# Reshaping a nanobody against TonB

The target is the energy transducer TonB from Alphaproteobacteria.

Target sequence: AQQAAQASAPAAPTARRGAADGLDVSAPPGASRNYAAKVRSWLYAHKIYPRRARMRHEEGRVQVRFVIDRAGVLIEGVIIQGSGNGALDEEAAAMMRRASPFPKAPGDVPGERIEFVAPIEFILPV

Starting nanobody, numbered sequentially along its chain: QVQLVESGGGVVQTGDSLMLSCTVSGHTSSVNAVGWFRQTPRKQREFVAAIMWLLGTTIYGNSVKGRFTVSRDNAKNMVYLRMNSLKPEDTAVYFCAVIVNSPILTGTPEEYDYWGQGTQVTVSS

Computed backbone of the complex, before any changes:
Amino acid sequence: AQQAAQASAPAAPTARRGAADGLDVSAPPGASRNYAAKVRSWLYAHKIYPRRARMRHEEGRVQVRFVIDRAGVLIEGVIIQGSGNGALDEEAAAMMRRASPFPKAPGDVPGERIEFVAPIEFILPV
Amino acid sequence: QVQLVESGGGVVQTGDSLMLSCTVSGHTSSVNAVGWFRQTPRKQREFVAAIMWLLGTTIYGNSVKGRFTVSRDNAKNMVYLRMNSLKPEDTAVYFCAVIVNSPILTGTPEEYDYWGQGTQVTVSS
């Protein structure tokens, strides 16, 4: 099988992760989870199933990690686990680009840069 | 607008180490990520490793994780690929490539805007 590019972040200052939300800040957990959910929902609202992949009934999952500044501007977007499908991986990159700027960081979420880990699912209805 | 030159290729033995260099020149302020890919005559191009220009975040292909290290020297506008524990299956032409004007780090070759000419690495038994 084709081995997709996989990441190991050399500097993992926010490698601590809970569930798929991936937010690792020093704010109280509730505040961080609310913001993480908002950011993730915002990202998913920008997903466009690639037409070629849809026509070929290609499904997959792409794991991404991204960093935004306090204004929500995308600083870094990483495909840490590709789907094995180039069109889906390209869409994952594109949707991170289109989603910028993300919702602004609230005052009770600290840090100049905020990191998120999220799965992007490409699943077709029956 | 961005030029890339690989160097450091050669013939080595199984188990040896080798370091490749990629010199990045031209409009380097637009560079966001530098990646290494490899190509053999009978296989499709394979992702090896990549590094974010400013933040230094790295990702690796599964076949090289734990053996290869990508790094950057900001003062010299160079990116390095240190290849340890080389195997015959690592034999390939190695290319460096850059992503410009997008803060994306990926192993997807279609995202890379400029490519070097490649350097041959041959690992003998």

All structures and binding effects described here come from computation, not from measurement.

## 1. Met52Ser + Pro103Ile + Ile104Val

What happens when the starting nanobody, our first template, receives Met52Ser + Pro103Ile + Ile104Val?

Prediction: The modelled interaction gets stronger, and this variant becomes the template. In the CDR2 loop, Met52 rests against target Glu76, whereas Ser52 hydrogen-bonds to it. In CDR3, Ile103 keeps proline's contacts with target Leu74 and Ile75 and its backbone hydrogen bond to Gly77. Val104 retains target Gly77, Met96 and Arg97 and adds Ile79 and Ala93. The pose also shifts, and binder Thr57 loses its packing against Glu76, so no single substitution can take the credit.

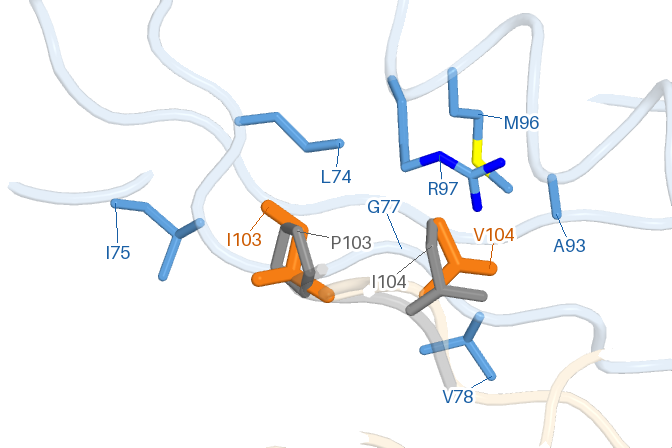
Ile104Val and Pro103Ile, with old side chains gray, new ones orange, and target residues including Leu74, Gly77 and Met96 blue. Throughout, dashed lines are the polar contacts of just the one model drawn; some don't hold up in repeat predictions, and the text doesn't count them.

## 2. Leu54Trp + Ile59Tyr + Ile103Asp

How does the template respond to the aromatic rings and negative charge of Leu54Trp + Ile59Tyr + Ile103Asp?

Prediction: This variant is far less likely to bind, by the model, and is set aside. Binder Leu54 and Ile59 only graze the target, while Ile103 lies against target Leu74 and Ile75. Aspartate probably suits those hydrophobic neighbours poorly, but the variant has no reliable pose, and either ring could share the blame.

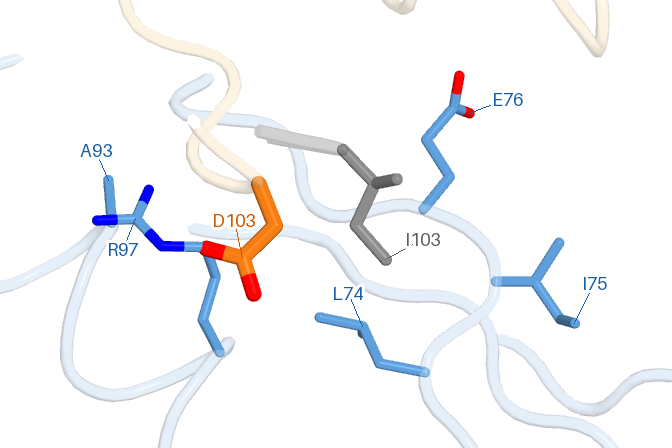
Ile103Asp, overlaid on the template's pose, near target Leu74, Ile75 and Glu76.

## 3. Thr57Ser

Thr57Ser removes a methyl group from CDR2. What follows?

Prediction: Binding becomes more likely, by the model, and Ser57 joins the template. Both threonine and serine hydrogen-bond to target Glu76, so the contacts do not explain the gain. Perhaps the unbranched side chain positions its hydroxyl more easily.

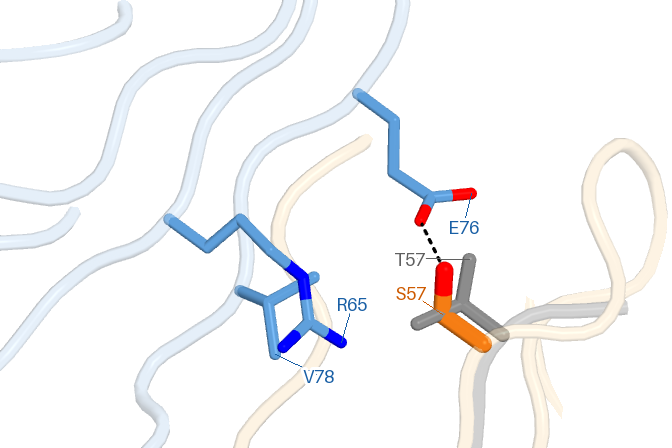
Thr57Ser beside target Arg65, Glu76 and Val78.

## 4. Ser102Arg

What does a long, basic side chain do in CDR3, as in Ser102Arg?

Prediction: The modelled interaction gets much weaker, so Ser102 stays. Serine hydrogen-bonds to target Arg97. Arginine still touches that residue, but loses the bond and brings positive charge close to positive charge, a likely source of the penalty.

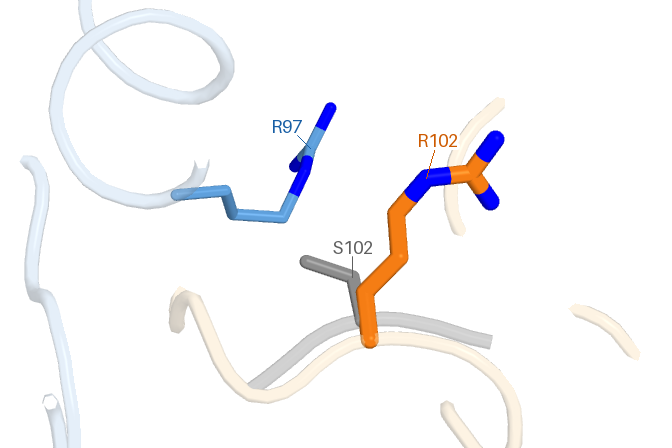
Ser102Arg next to target Arg97.

## 5. Thr106Val

Thr106Val exchanges a hydroxyl for a methyl while keeping nearly the same shape. How does it fare?

Prediction: By the model, the variant is much less likely to bind, and the template keeps Thr106. Threonine sits against target Ile79, a contact that valine would seem to suit, yet the variant cannot be placed with confidence. The hydroxyl may help shape the loop, though the contacts offer no explanation.

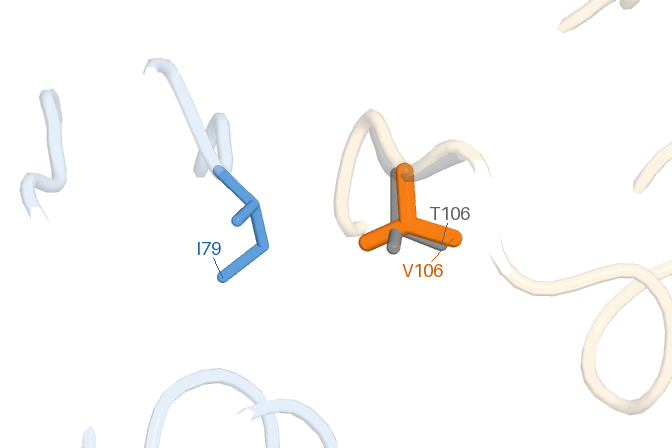
Thr106Val, superimposed on the template's pose, beside target Ile79.

## 6. Trp53Arg

What comes of trading an aromatic side chain in CDR2 for a charged one with Trp53Arg?

Prediction: The modelled interaction strengthens, and Arg53 is carried forward. Neither residue makes a lasting contact with TonB, and elsewhere binder Val104 loses its contact with target Arg97. None of this accounts for the improvement, which may arise indirectly through the conformation of CDR2.

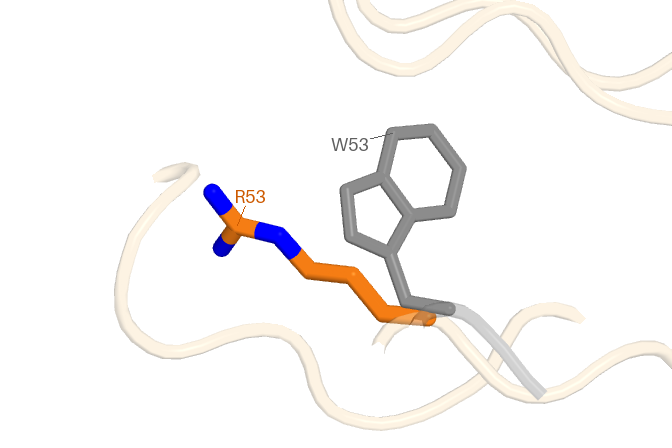
Trp53Arg, with no target residue near enough to draw.

## 7. Ser52Met + Ile103Pro + Val104Ile

With Ser57 and Arg53 in place, what if Ser52Met + Ile103Pro + Val104Ile restores three starting residues?

Prediction: A much weaker modelled interaction results, and the template stands. Met52 touches target Glu76 without serine's hydrogen bond. Pro103 keeps the contacts with target Leu74 and Gly77. Ile104 gains target Arg97 but loses Ile79, as does binder Thr106. The result agrees with the first variant, again without separating the substitutions.

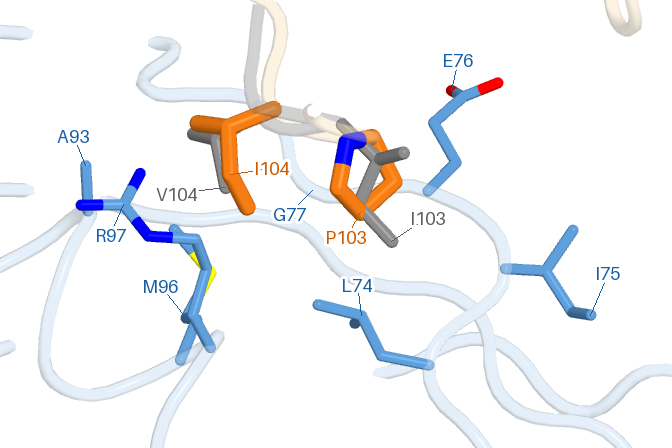
Val104Ile and Ile103Pro among target residues including Leu74, Gly77, Met96 and Arg97.

## 8. Leu54Lys

What is the effect of Leu54Lys, which puts a positive charge at the rim of the interface?

Prediction: The variant is about as likely to bind as the template, by the model, and Leu54 remains. Leucine brushes target Ile75, while lysine lies more fully against it, presumably through its hydrocarbon stem. Closer contact does not necessarily make a better design.

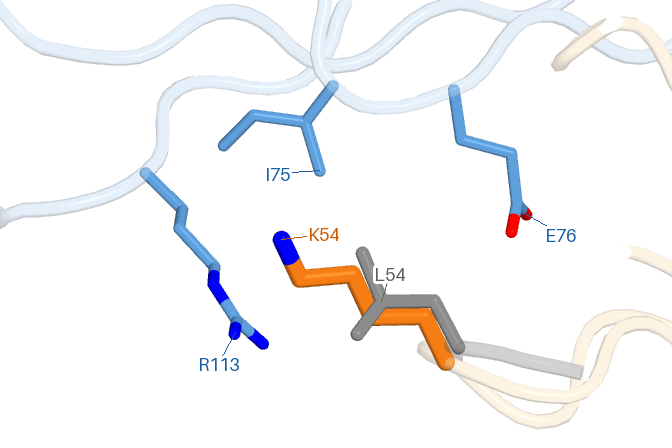
Leu54Lys with target Ile75, Glu76 and Arg113.

## 9. Gly107Ser

Gly107Ser adds a small side chain within CDR3. What should we expect?

Prediction: The modelled interaction is essentially unchanged, and the template keeps Gly107. Neither glycine nor serine touches TonB consistently, which suggests that there is room here for a hydroxyl but no partner to reward it.

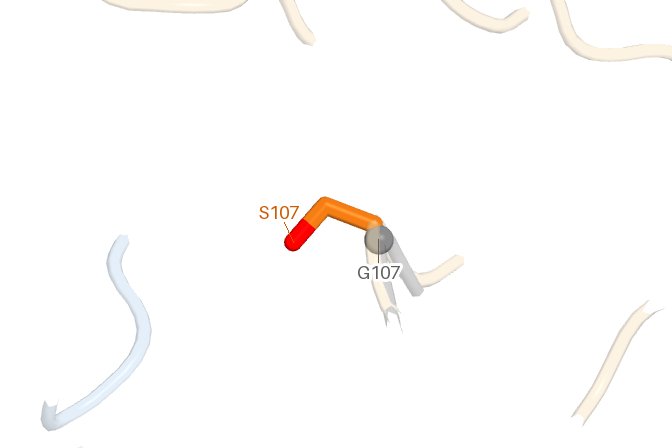
Gly107Ser, with no target residue within drawing distance.

## 10. Ile103Phe + Leu105Phe + Thr108Arg

How does CDR3 behave with the larger side chains of Ile103Phe + Leu105Phe + Thr108Arg?

Prediction: The model makes binding far less likely, and none of these is kept. The backbone hydrogen bonds to target Gly77 and Ile79 survive, but Phe103 loses target Leu74, binder Val104 loses Ile79, and Arg108 only skims target Glu90, where threonine rested.

Some changes look helpful: Phe105 adds target Glu76, binder Ile59 settles against target Val78, and binder Glu110 no longer sits near the like charge of Glu90. The lost packing may outweigh them, though no substitution can be singled out.

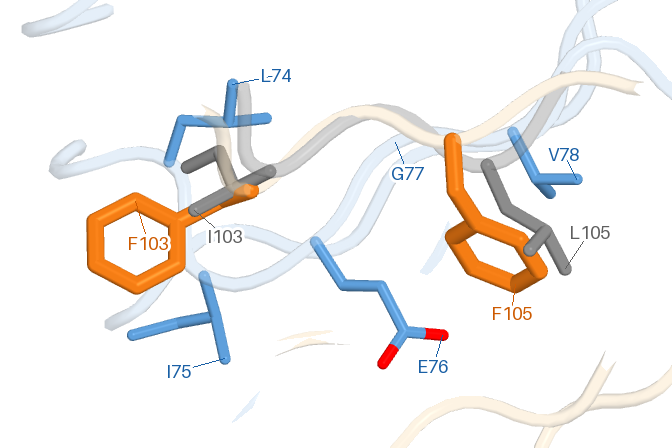
Leu105Phe and Ile103Phe along target residues Leu74 to Val78.

## 11. Val104Trp

Binder Val104 faces a largely hydrophobic patch. What does Val104Trp do there?

Prediction: The modelled interaction weakens sharply, so valine stays. It nestles between Gly77 and Ile79 on a target strand and Ala93 and Met96 on a target helix. Tryptophan yields no dependable pose, probably because its rings are too large for that space.

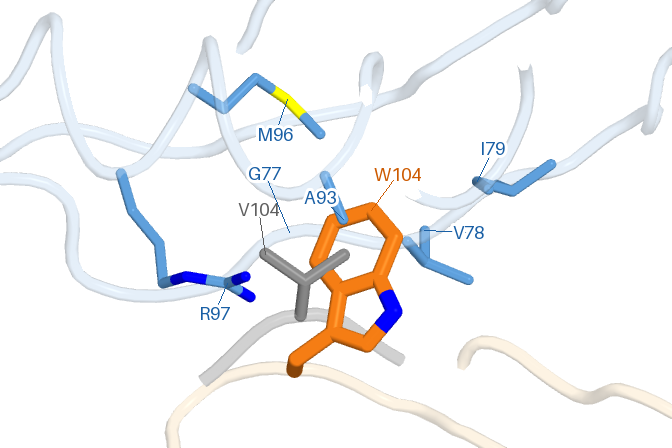
Val104Trp amid target residues including Gly77, Ile79, Ala93 and Met96.

## 12. Ile59Leu

Ile59Leu moves a branch point along the side chain. Where does that leave the design?

Prediction: It is less likely to bind, by the model, and Ile59 is retained. Isoleucine lightly touches target Val78, Ile79 and Ile80, whereas leucine leans on Ile80 and the pose shifts. That movement may cost more than the firmer contact returns.

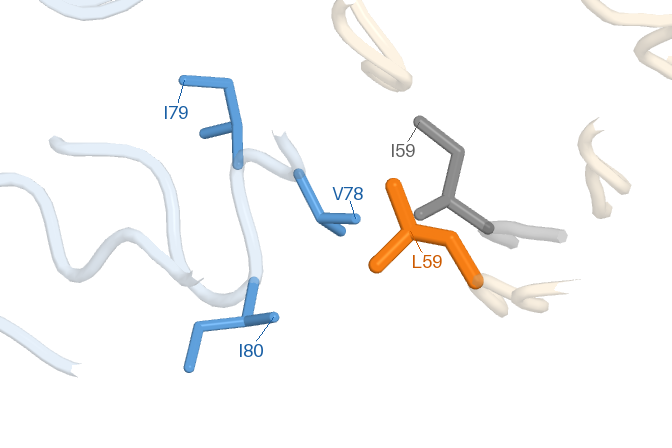
Ile59Leu opposite target Val78, Ile79 and Ile80.

## 13. Ser57Val

What happens when Ser57Val makes this CDR2 position hydrophobic?

Prediction: The interaction gets far weaker in the model, and Ser57 stays. Valine reaches target Val78 but cannot make serine's hydrogen bond to Glu76. Since threonine has a similar shape and does make that bond, the missing hydroxyl is a likely cause, perhaps compounded by branching.

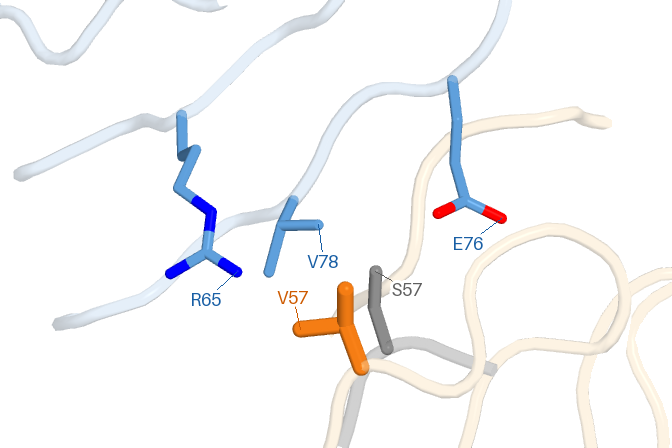
Ser57Val near target Arg65, Glu76 and Val78.

## 14. Val104Tyr

Val104Tyr offers a single ring tipped with a hydroxyl. How does it compare with valine?

Prediction: Binding is much less likely, by the model, and the template is unchanged. No trustworthy pose emerges to replace valine's fit against target Gly77, Ile79, Ala93 and Met96. Together with tryptophan, tyrosine points to a size limit between strand and helix.

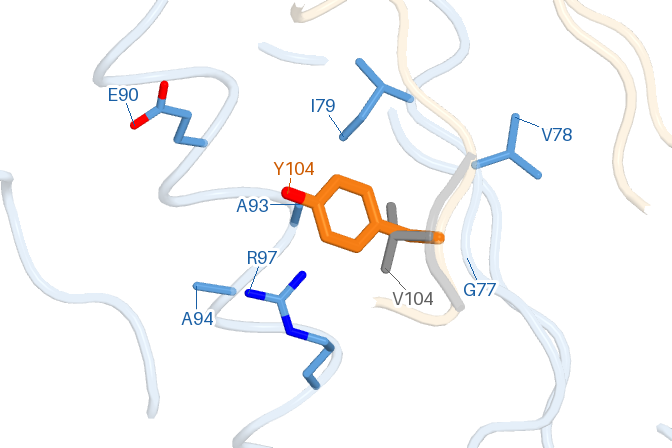
Val104Tyr, overlaid on the template's pose, with target residues including Gly77, Ile79, Ala93 and Arg97.

## 15. Ser57Val + Leu105Glu + Thr108Lys

What results from Ser57Val + Leu105Glu + Thr108Lys, which alters CDR2 and adds opposite charges to CDR3?

Prediction: The modelled interaction becomes much weaker, and the variant, whose pose is uncertain, is dropped. In the template, Ser57 bonds to target Glu76, Leu105 lies against target Val78, and Thr108 meets target Glu90. Lysine could in principle pair with Glu90, but glutamate seems a poor neighbour for Val78, and Ser57Val is already damaging alone.

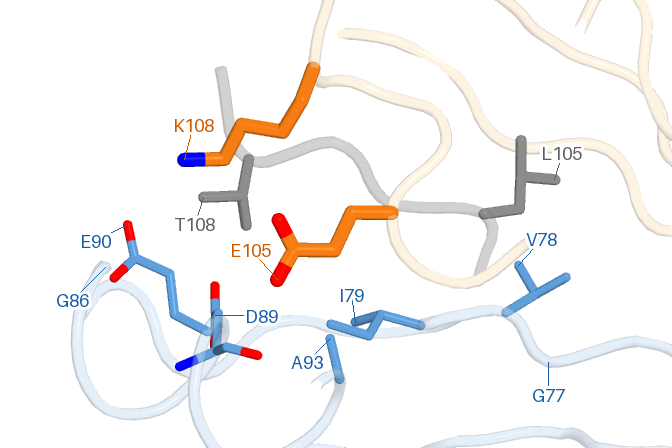
Leu105Glu and Thr108Lys with target residues including Val78, Ile79, Asp89 and Glu90.

## 16. Ser102Asn + Leu105Lys + Glu111Gln

Ser102Asn + Leu105Lys + Glu111Gln makes CDR3 more positive. What is the consequence?

Prediction: This variant is far less likely to bind, by the model, and is not adopted. It has no convincing pose. In the template, Ser102 hydrogen-bonds to target Arg97, Glu111 only grazes the helix, and Leu105 covers target Val78 while its backbone pairs with Gly77 and Ile79. A charge at position 105 is again a suspect, although it is not tested alone.

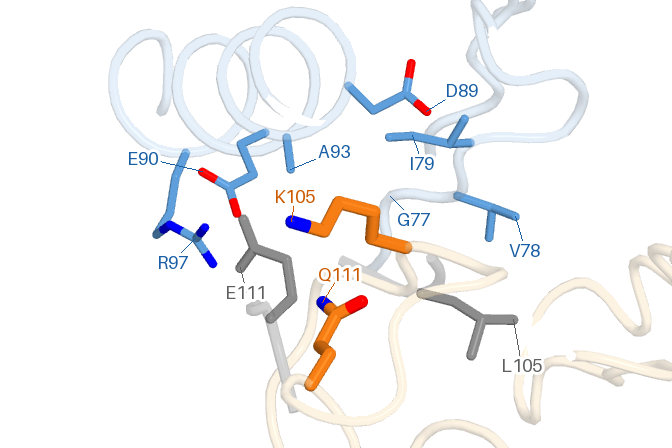
Leu105Lys and Glu111Gln with target residues including Val78, Glu90 and Arg97.

## 17. Leu55Ile + Ile103Val + Thr106Leu

What about Leu55Ile + Ile103Val + Thr106Leu, in which every new side chain is aliphatic?

Prediction: The modelled interaction gets far weaker, and the template holds. Binder Leu55 contacts target Val67 and Glu76, Ile103 contacts target Leu74, and Thr106 contacts target Ile79. Exact shape may matter at these sites, as may the hydroxyl of Thr106, but without a reliable pose the cause remains open.

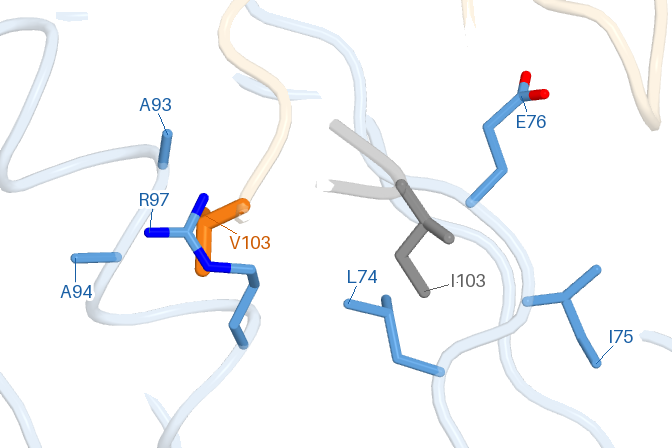
Ile103Val, superimposed on the template's pose, near target Leu74, Ile75 and Arg97.

## 18. Ser52Met

What does Ser52Met do on its own?

Prediction: By the model, binding becomes much less likely, so Ser52 is kept. Methionine lacks the hydroxyl that bonds to target Glu76, and the variant cannot be confidently positioned. Met52 does permit a pose alongside Pro103 and Ile104, so context matters, but this isolated substitution shows that the template depends on serine, probably for its hydrogen bond and small size.

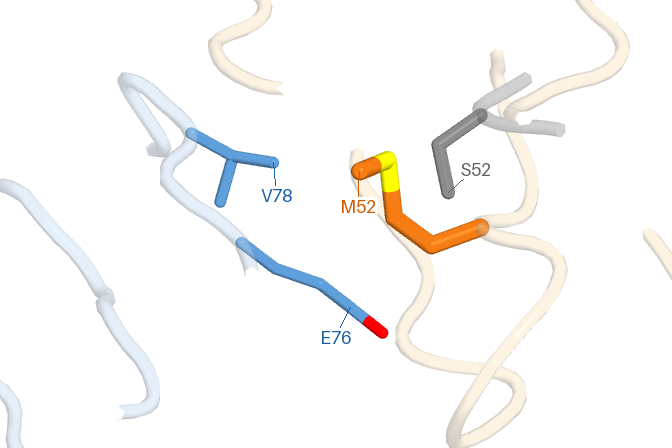
Ser52Met beside target Glu76 and Val78.

## What does TonB want from a binder?

The best design is variant 6, which carries Met52Ser + Trp53Arg + Thr57Ser + Pro103Ile + Ile104Val. By the model, it is far more likely to bind than the starting nanobody, and its interface is predicted with confidence.

Final sequence: QVQLVESGGGVVQTGDSLMLSCTVSGHTSSVNAVGWFRQTPRKQREFVAAISRLLGSTIYGNSVKGRFTVSRDNAKNMVYLRMNSLKPEDTAVYFCAVIVNSIVLTGTPEEYDYWGQGTQVTVSS

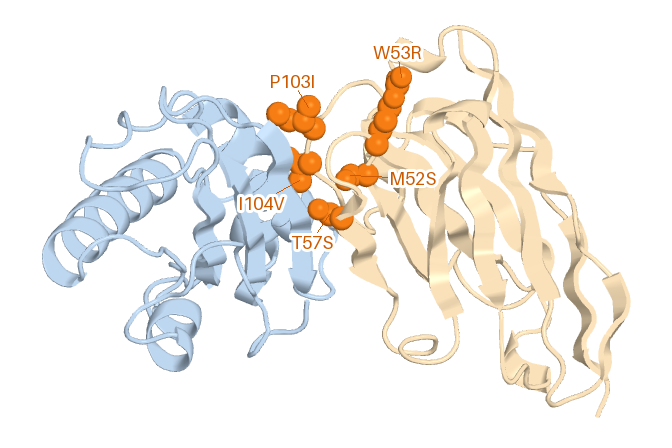
The whole final complex, with TonB pale blue, the nanobody pale orange, and side chains that differ from the start as orange spheres.

The predictions favor a CDR3 that runs along the target strand, with the backbone of binder positions 103 and 105 hydrogen-bonded to target Gly77 and Ile79. Aliphatic side chains suit this stretch: Ile103 against target Leu74, a compact Val104 between strand and helix, and Leu105 over target Val78. On either side, the preferred binder residues are Ser102, bonded to target Arg97, and Thr106, against Ile79.

In CDR2, the predictions favor small hydroxyl side chains at positions 52 and 57, both bonded to target Glu76, with binder Leu55 packed nearby. Arg53 is also preferred, for reasons the contacts do not reveal, while positions 54 and 107 tolerate the substitutions tried.

They disfavor aromatic rings at binder position 104, arginine at 102 beside target Arg97, leucine at 59, and hydrophobic replacements for the hydroxyl residues at 52, 57 and 106. Charges or rings at 103 and 105 also look unpromising, though that evidence comes only from combined substitutions.